# Minibinder design against a tRNA-specific adenosine deaminase

The target is a tRNA-specific adenosine deaminase from the Terrabacteria group.

Target sequence: MEKYLEKLYNLALESSKNGDIPVGCLIIKDGNILSTGHNTRKCDNLVIGHAEINAICEAEKILGDFRLNGCILLTTLKPCKLCFEAIEASRIDKVYYLLDQNLNGLYEPLKYVKLDIGNNEYIDKYKKLFLDFFKNMR

Starting binder: SDFSEAQMFRSVKKKARRWLRKAQEALAELEASGDDSDDTKADIRELKSIIAHLKRGIETDDEKLIFRSMARAQRLLRRIQ

Here is the predicted structure of the unmutated complex.
Amino acid sequence: MEKYLEKLYNLALESSKNGDIPVGCLIIKDGNILSTGHNTRKCDNLVIGHAEINAICEAEKILGDFRLNGCILLTTLKPCKLCFEAIEASRIDKVYYLLDQNLNGLYEPLKYVKLDIGNNEYIDKYKKLFLDFFKNMR
Amino acid sequence: SDFSEAQMFRSVKKKARRWLRKAQEALAELEASGDDSDDTKADIRELKSIIAHLKRGIETDDEKLIFRSMARAQRLLRRIQ
Repeated sequence: MEKYLEKLYNLALESSKNGDIPVGCLIIKDGNILSTGHNTRKCDNLVIGHAEINAICEAEKILGDFRLNGCILLTTLKPCKLCFEAIEASRIDKVYYLLDQNLNGLYEPLKYVKLDIGNNEYIDKYKKLFLDFFKNMR
Repeated sequence: SDFSEAQMFRSVKKKARRWLRKAQEALAELEASGDDSDDTKADIRELKSIIAHLKRGIETDDEKLIFRSMARAQRLLRRIQ
């Protein structure tokens, strides 16, 4: 678990350094990191430059297949609507996120499960990274 | 090393217990309403079934039953909200 959380944090940090929302994403297959992504929306001027979409695209290129059945997606924040559609089209079986953004529980996709990692130091690191990012955007 | 099945399933059960509480709260509200309409009686029966299946899924570690039962709960609660 710890090495996934560290990798995910470094991806989120990379997004932040480039002025993007600090989100990282991992695609995991058979316990191994198949691909990674970070936000590139602002730095690459791409509306689809989301960590989740970038990680999906890389995984699909590596496998030579647009279908990611049997893969797990682990991301920093609950995926947005755009990323939800990409995740569904890619047929990813399981989606986990670390931090909640909203309270829309009756309309959230049930497949999206908040990963319970307990009192892990990386949760506090992620929260601080987000607070610092949005504070500096003002 | 361990993006483990145990940790994933613990997270799924935590979500299932949240939906169980939502279904139990909705059932209590309908039973307390005094509404004796056929629609309300049907909703009460459905909620009782959902609650029983969520409890069984959690108790027996049945992930498929958990997700199916949460979907039933979500659909019903959206309609009666």

All structures and binding outcomes here are computed predictions, with no affinity measurements behind them.

## The binder's amino terminus and helix 3

The first mutant combines Asp2Asn, Phe3Pro and Gln74Lys. Binder Asp2 grazes target Met1 and Tyr4, while Phe3 rests against both and against Ile28, Ile72, Tyr96 and Leu115. Gln74 hydrogen-bonds to the backbone of target Leu106 and Glu108. Predicted binding is weaker, so the starting design remains the baseline. No reliable pose emerges, though losing the ring's hydrophobic contacts may contribute.

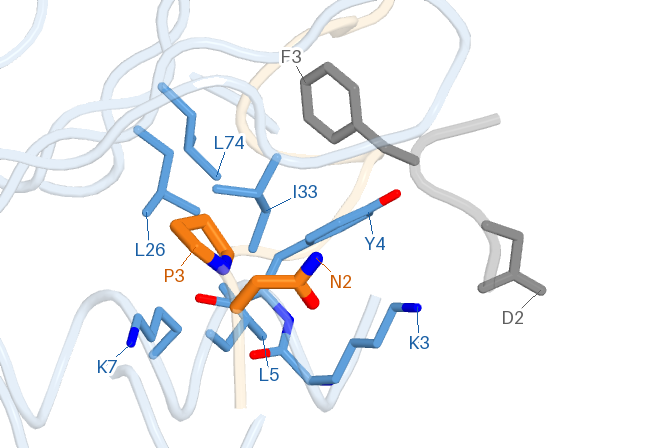
Phe3Pro and Asp2Asn laid onto the earlier pose near target Tyr4, Leu5 and Leu26, with old side chains gray, new ones orange and target residues blue. Throughout, dashed lines are the polar contacts of just the one model drawn; the description keeps to bonds found in a majority of the models.

Phe3Tyr adds a hydroxyl to that ring, while Phe67Thr and Met70Ile change helix 3 residues that lie against target Leu110. This mutant ranks lower and is set aside. Its placement is uncertain, but shorter, branched side chains may cover the leucine poorly.

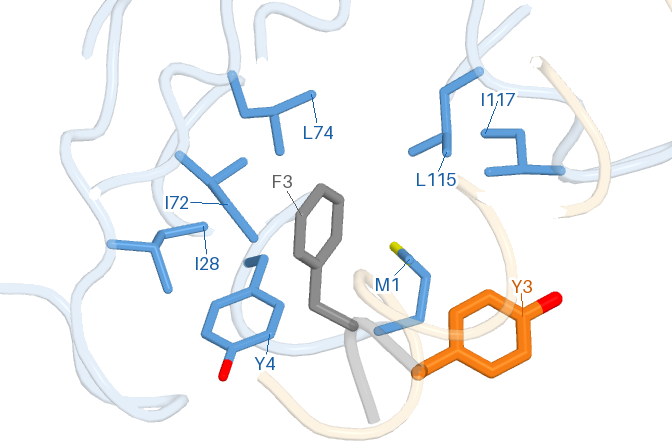
Phe3Tyr laid onto the earlier pose among target Met1, Tyr4, Ile28 and Ile72.

Next come Arg18Asn, Glu63Lys and Arg78Thr. Binder Arg18 forms a salt bridge with target Glu108, Glu63 brushes Lys94, and Arg78 contacts Leu106 and Tyr107. Predicted binding is about the same, and the baseline stays. None of the new residues holds a steady contact, and binder Trp19 and Gln74 release target Leu106, suggesting that these interactions are dispensable here.

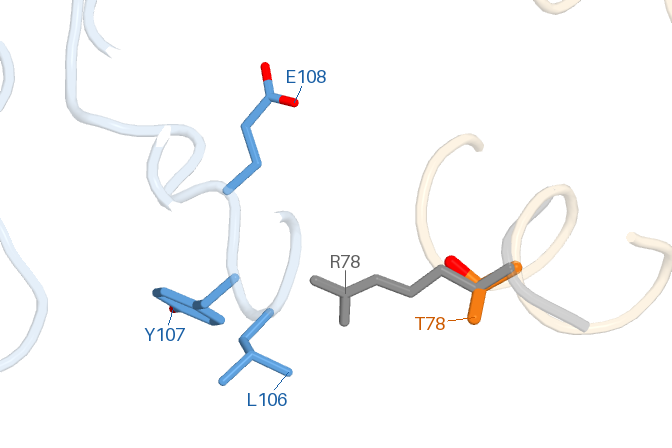
Arg78Thr beside target Leu106, Tyr107 and Glu108.

Ser4Leu, Trp19Tyr and Leu77Glu alter both ends of the interface. Binder Ser4 has no steady partner, Trp19 touches target Leu106 and Leu110, and Leu77 touches Leu106. The mutant is superior by the score and becomes the baseline. Binder Leu4 now meets target Met1 and Tyr4, Tyr19 keeps only Leu110, and Glu77 makes no lasting contact. Binder Met70 and Gln74 also lose contacts, so new hydrophobic burial at position 4 plausibly outweighs the losses.

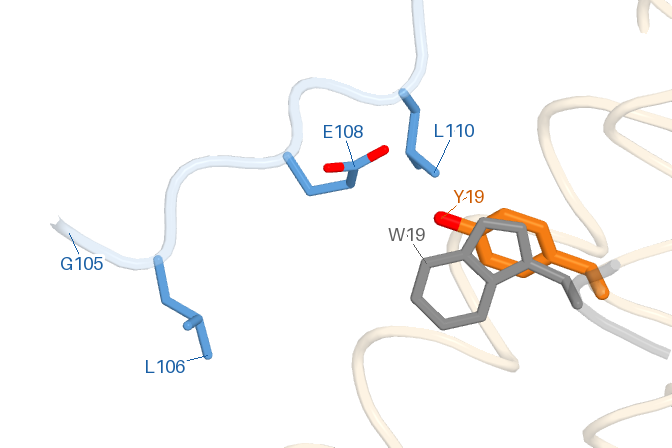
Trp19Tyr beside target Leu106 and Leu110.

## Around target Leu110

Glu63Phe, Phe67His and Gln74Arg all fall on helix 3. In this baseline, binder Glu63 pairs with target Lys94, Phe67 and Gln74 touch Leu110, and Gln74 bonds to the Glu108 backbone. Predicted binding is much weaker, and the mutant is dropped. The model finds no convincing pose; losing the charge pair or placing polar histidine against leucine could be responsible.

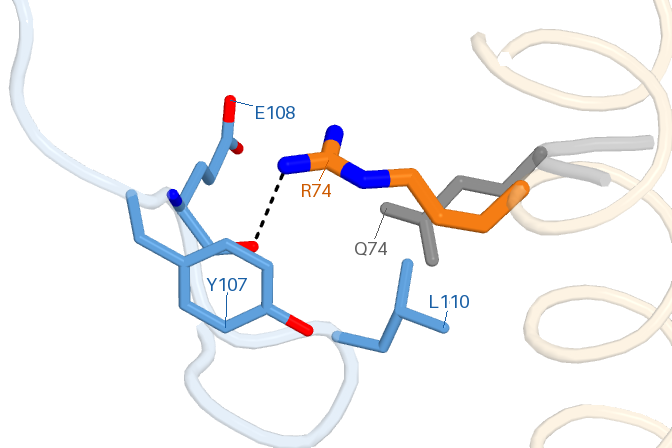
Gln74Arg near target Tyr107, Glu108 and Leu110.

Another mutant pairs Phe67His with Tyr19Leu, changing aromatic residues that both press on target Leu110. It is far less likely to bind, by the model, and is not kept. Although no dependable pose results, the shared histidine points toward a need for a nonpolar side chain at binder position 67.

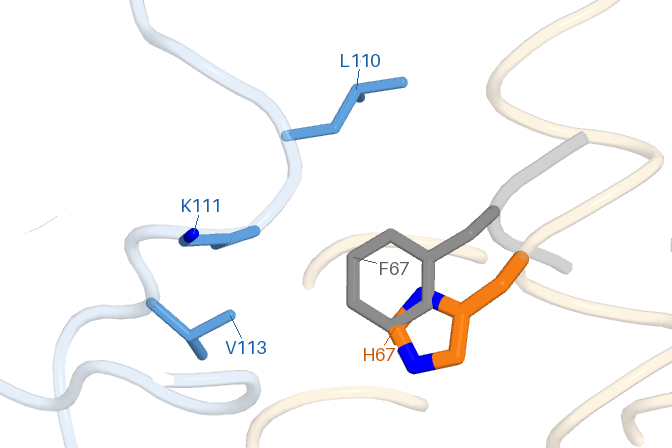
Phe67His near target Leu110, Lys111 and Val113.

Phe3Tyr returns with Gln7His and Phe67Ala. Binder Phe3 and Gln7 currently touch target Met1, and Phe67 covers Leu110. The mutant is inferior by the score, leaving the baseline unchanged. Binder His7 reaches target Met1, Leu115, Ile117 and the Asp116 backbone, but Tyr3 only skims Met1 and Ala67 loses contact. Uncovering target Leu110 may cost more than the histidine adds.

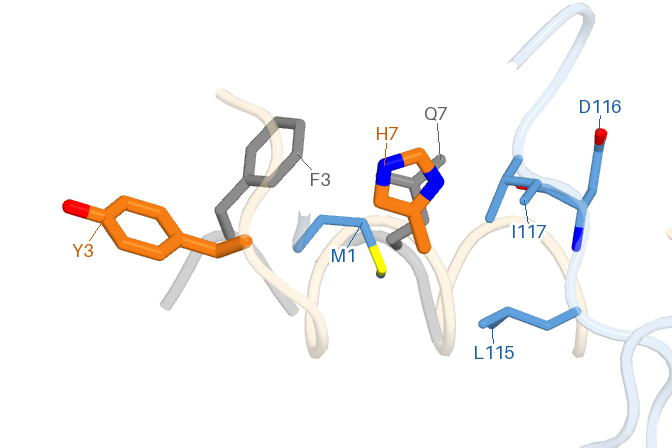
Gln7His and Phe3Tyr near target Met1, Leu115, Asp116 and Ile117.

## Helix 1 and the target's strands

Leu4Phe, Val12Pro and Lys14Glu lie along helix 1, where the original residues touch target Met1 and Tyr4, rest on Val113, and pair with Asp116, respectively. Together they are predicted to destabilize the complex severely and are discarded. No trustworthy pose remains. Proline probably disrupts the helix, and glutamate could repel target Asp116.

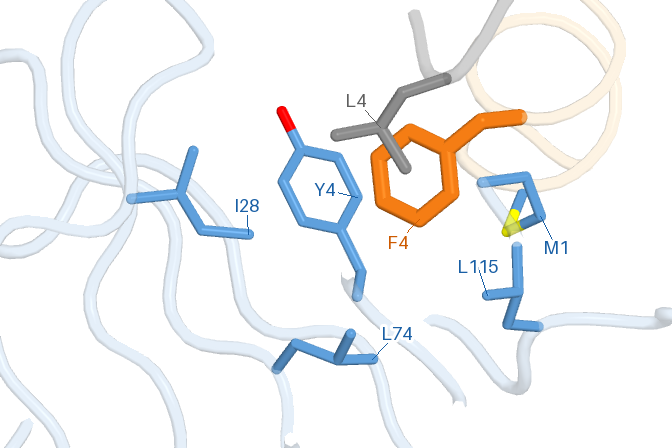
Leu4Phe among target Met1, Tyr4 and Ile28.

Gln7Thr and Met8Leu change neighbors: binder Gln7 touches target Met1, and Met8 lies against Ile72, Tyr96 and Leu115. Predicted binding is stronger, and both replacements enter the baseline. Binder Thr7 spans target Met1 and Leu115, Leu8 retains Ile72 and Tyr96, and Phe3 leaves Met1. These less flexible side chains may fit the hydrophobic surface at a smaller entropic cost.

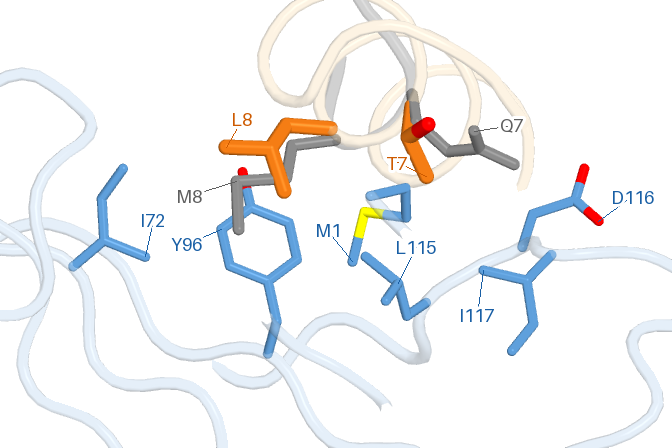
Gln7Thr and Met8Leu against target Met1, Ile72, Tyr96 and Leu115.

The following mutant carries Leu8Arg, Ser11Ala and Arg18Lys. Binder Leu8 sits on target Ile72 and Tyr96, Ser11 touches Tyr96 and Leu115 and bonds to the Asp116 backbone, and Arg18 now has no steady partner. It ranks far lower and is abandoned. With the pose unresolved, likely explanations are a charge on a hydrophobic patch and the loss of serine's hydroxyl.

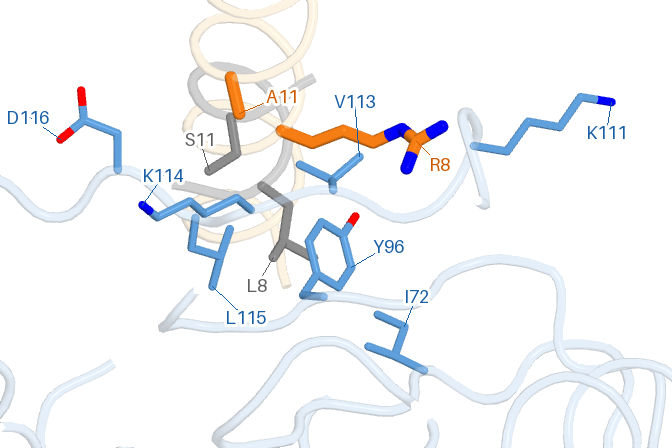
Leu8Arg and Ser11Ala near target Ile72, Tyr96, Leu115 and Asp116.

Asp2Asn is next combined with Leu4Ser and Arg10Ala. Binder Asp2 is unengaged, Leu4 nestles against target Met1, Tyr4 and Ile28, and Arg10 grips Asp116 through a salt bridge and a hydrogen bond to its backbone. By the score this mutant is greatly inferior, so the baseline holds. Binder Ser4, Ala10 and Thr7 lose their contacts. Asn2 and Phe3 move onto the target's amino-terminal patch, apparently without making up for the leucine and arginine.

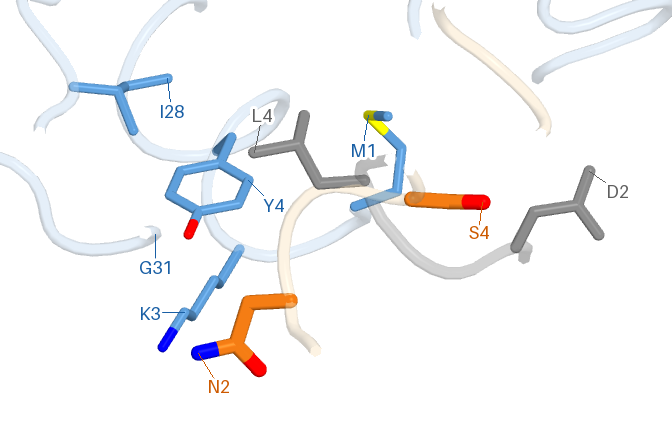
Leu4Ser and Asp2Asn near target Met1, Tyr4 and Ile28.

Ser11Lys, Phe67Pro and Ala71Val involve helices 1 and 3. Binder Ser11 bonds to the target Asp116 backbone, Phe67 leans on Leu110, and Ala71 just reaches that leucine. The model makes binding much less likely, and none is retained. It gives no clear pose, but lysine may crowd serine's small site while proline distorts helix 3.

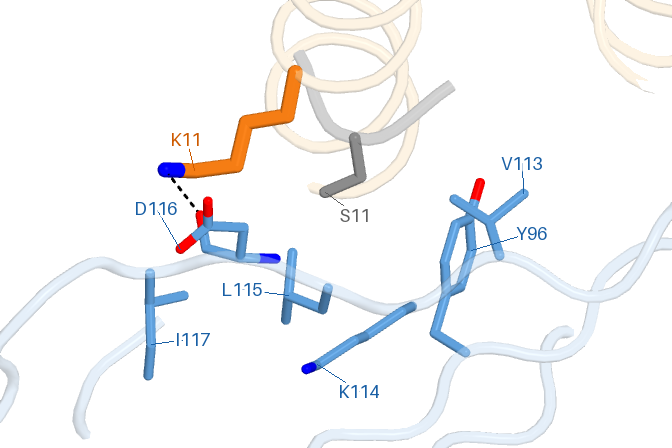
Ser11Lys near target Tyr96, Leu115 and Asp116.

## The target's Leu106 to Asp116 stretch

Lys15Met and Phe67Gln replace residues that both contact target Leu110; binder Lys15 also hydrogen-bonds to the backbone of target Pro109, Leu110 and Tyr112. The pair is predicted to destabilize the complex greatly and is not adopted. No credible pose appears. Methionine cannot donate those bonds and glutamine offers less nonpolar cover, so either could matter.

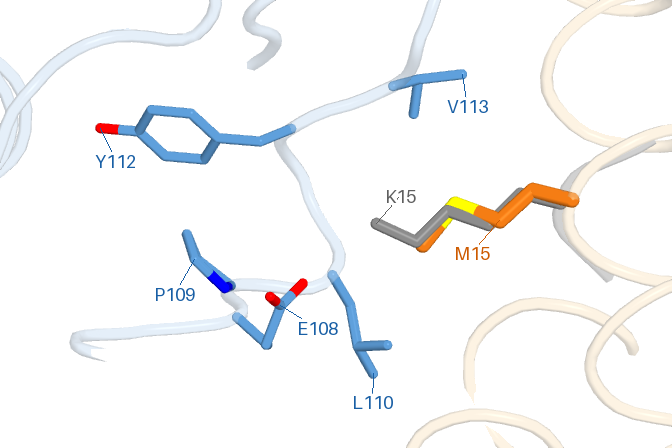
Lys15Met beside target Pro109, Leu110 and Tyr112.

Phe3Pro and Gln74Arg reappear alongside Arg78Leu. By now binder Phe3 and Arg78 lack steady contacts, while Gln74 touches target Leu110. This mutant ranks higher and becomes the baseline. Binder Arg74 contacts target Tyr107 and Leu110 and bonds to the Glu108 backbone, Leu78 grazes Tyr107, and Pro3 stays unengaged. Arginine's reach may help, which would implicate its companions in the earlier Gln74Arg mutant. Proline is presumably tolerated because the ring it replaces has already left the interface.

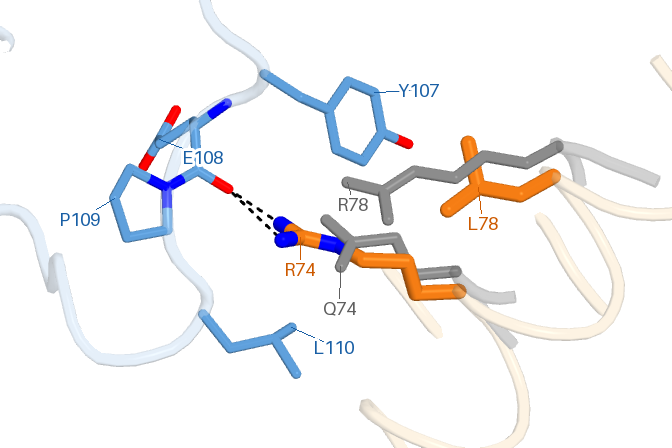
Gln74Arg and Arg78Leu beside target Tyr107, Glu108 and Leu110.

Ser1Thr, Arg10Gln and Val12Leu follow. Binder Ser1 touches target Glu2, Arg10 holds Asp116, and Val12 rests on Tyr96 and Val113. Predicted binding is far weaker, and the baseline stands. Binder Thr1 and Gln10 disengage, Leu12 makes only glancing contact, and Arg74 loses target Tyr107, although binder Leu8 and Phe67 gain contacts. As with Arg10Ala, the missing salt bridge is a likely cause.

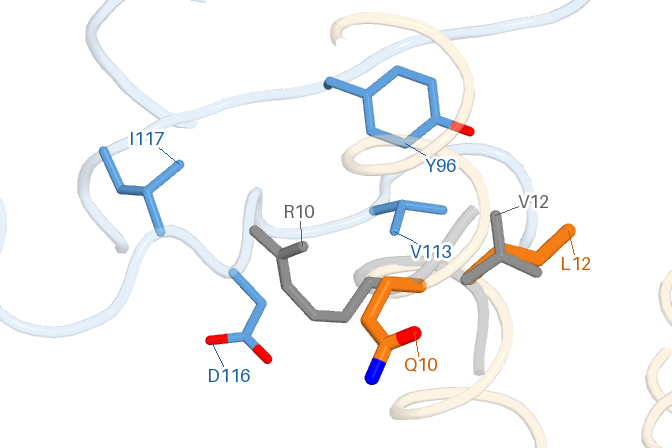
Val12Leu and Arg10Gln near target Tyr96, Val113 and Asp116.

Val12Ile comes with Arg45Ala and Glu77Leu. Binder Val12 touches target Tyr96 and Val113, Arg45 in helix 2 has no steady partner, and Glu77 brushes Tyr107. These replacements are predicted to stabilize the complex and are carried forward. Binder Ile12 shifts to target Lys94, Ala45 remains unengaged, and Leu77, Tyr19 and Lys22 gather on target Leu106. Binder Lys15 gains a bond to the target Pro109 backbone, while Arg74 gives up its Tyr107 packing and Glu108 bond. Burying target Leu106 may explain the gain, though the earlier improvement with Glu77 suggests that this depends on context.

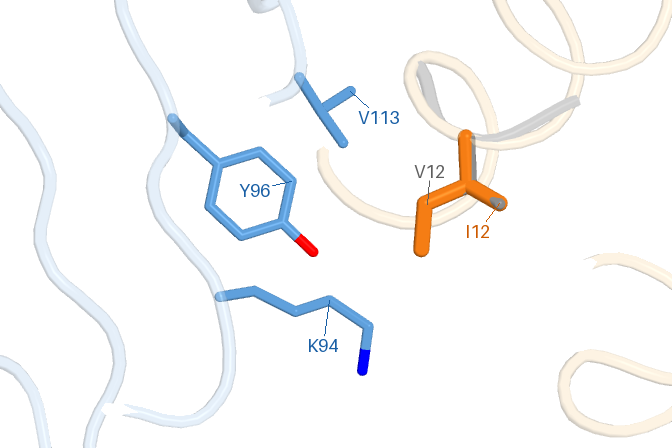
Val12Ile near target Lys94, Tyr96 and Val113.

## The whole interface

That last mutant is the best design, ranking far higher than the start with a confidently predicted interface. It carries Phe3Pro, Ser4Leu, Gln7Thr, Met8Leu, Val12Ile, Trp19Tyr, Arg45Ala, Gln74Arg and Arg78Leu, with the original Leu77 restored.

Final binder: SDPLEATLFRSIKKKARRYLRKAQEALAELEASGDDSDDTKADIAELKSIIAHLKRGIETDDEKLIFRSMARARRLLLRIQ

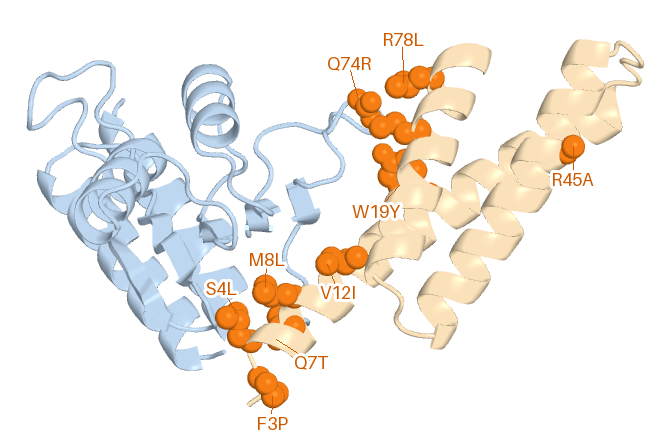
The final complex, with the target pale blue, the binder pale orange and side chains that differ from the start as orange spheres.

Because every mutant combines replacements, individual preferences are inferences. On helix 1, the predictions favor leucines at binder positions 4 and 8 and threonine at 7, covering target Met1, Tyr4, Ile28, Ile72, Tyr96 and Leu115. Valine or isoleucine suits position 12. They also favor keeping the binder's polar anchors: Arg10 and the small Ser11 at target Asp116, and Lys15 at the backbone around target Pro109 and Tyr112.

Around target Leu106, Tyr107 and Leu110, the predictions favor binder Tyr19, Phe67, Arg74 and leucines at 77 and 78. Every mutant that replaces Phe67 ranks lower, whereas binder Arg18 appears expendable. The changes to avoid, by these predictions, are prolines within the contacting helices, a charge at binder position 8, removal of the positive charges facing target Asp116, and small or polar residues at position 67.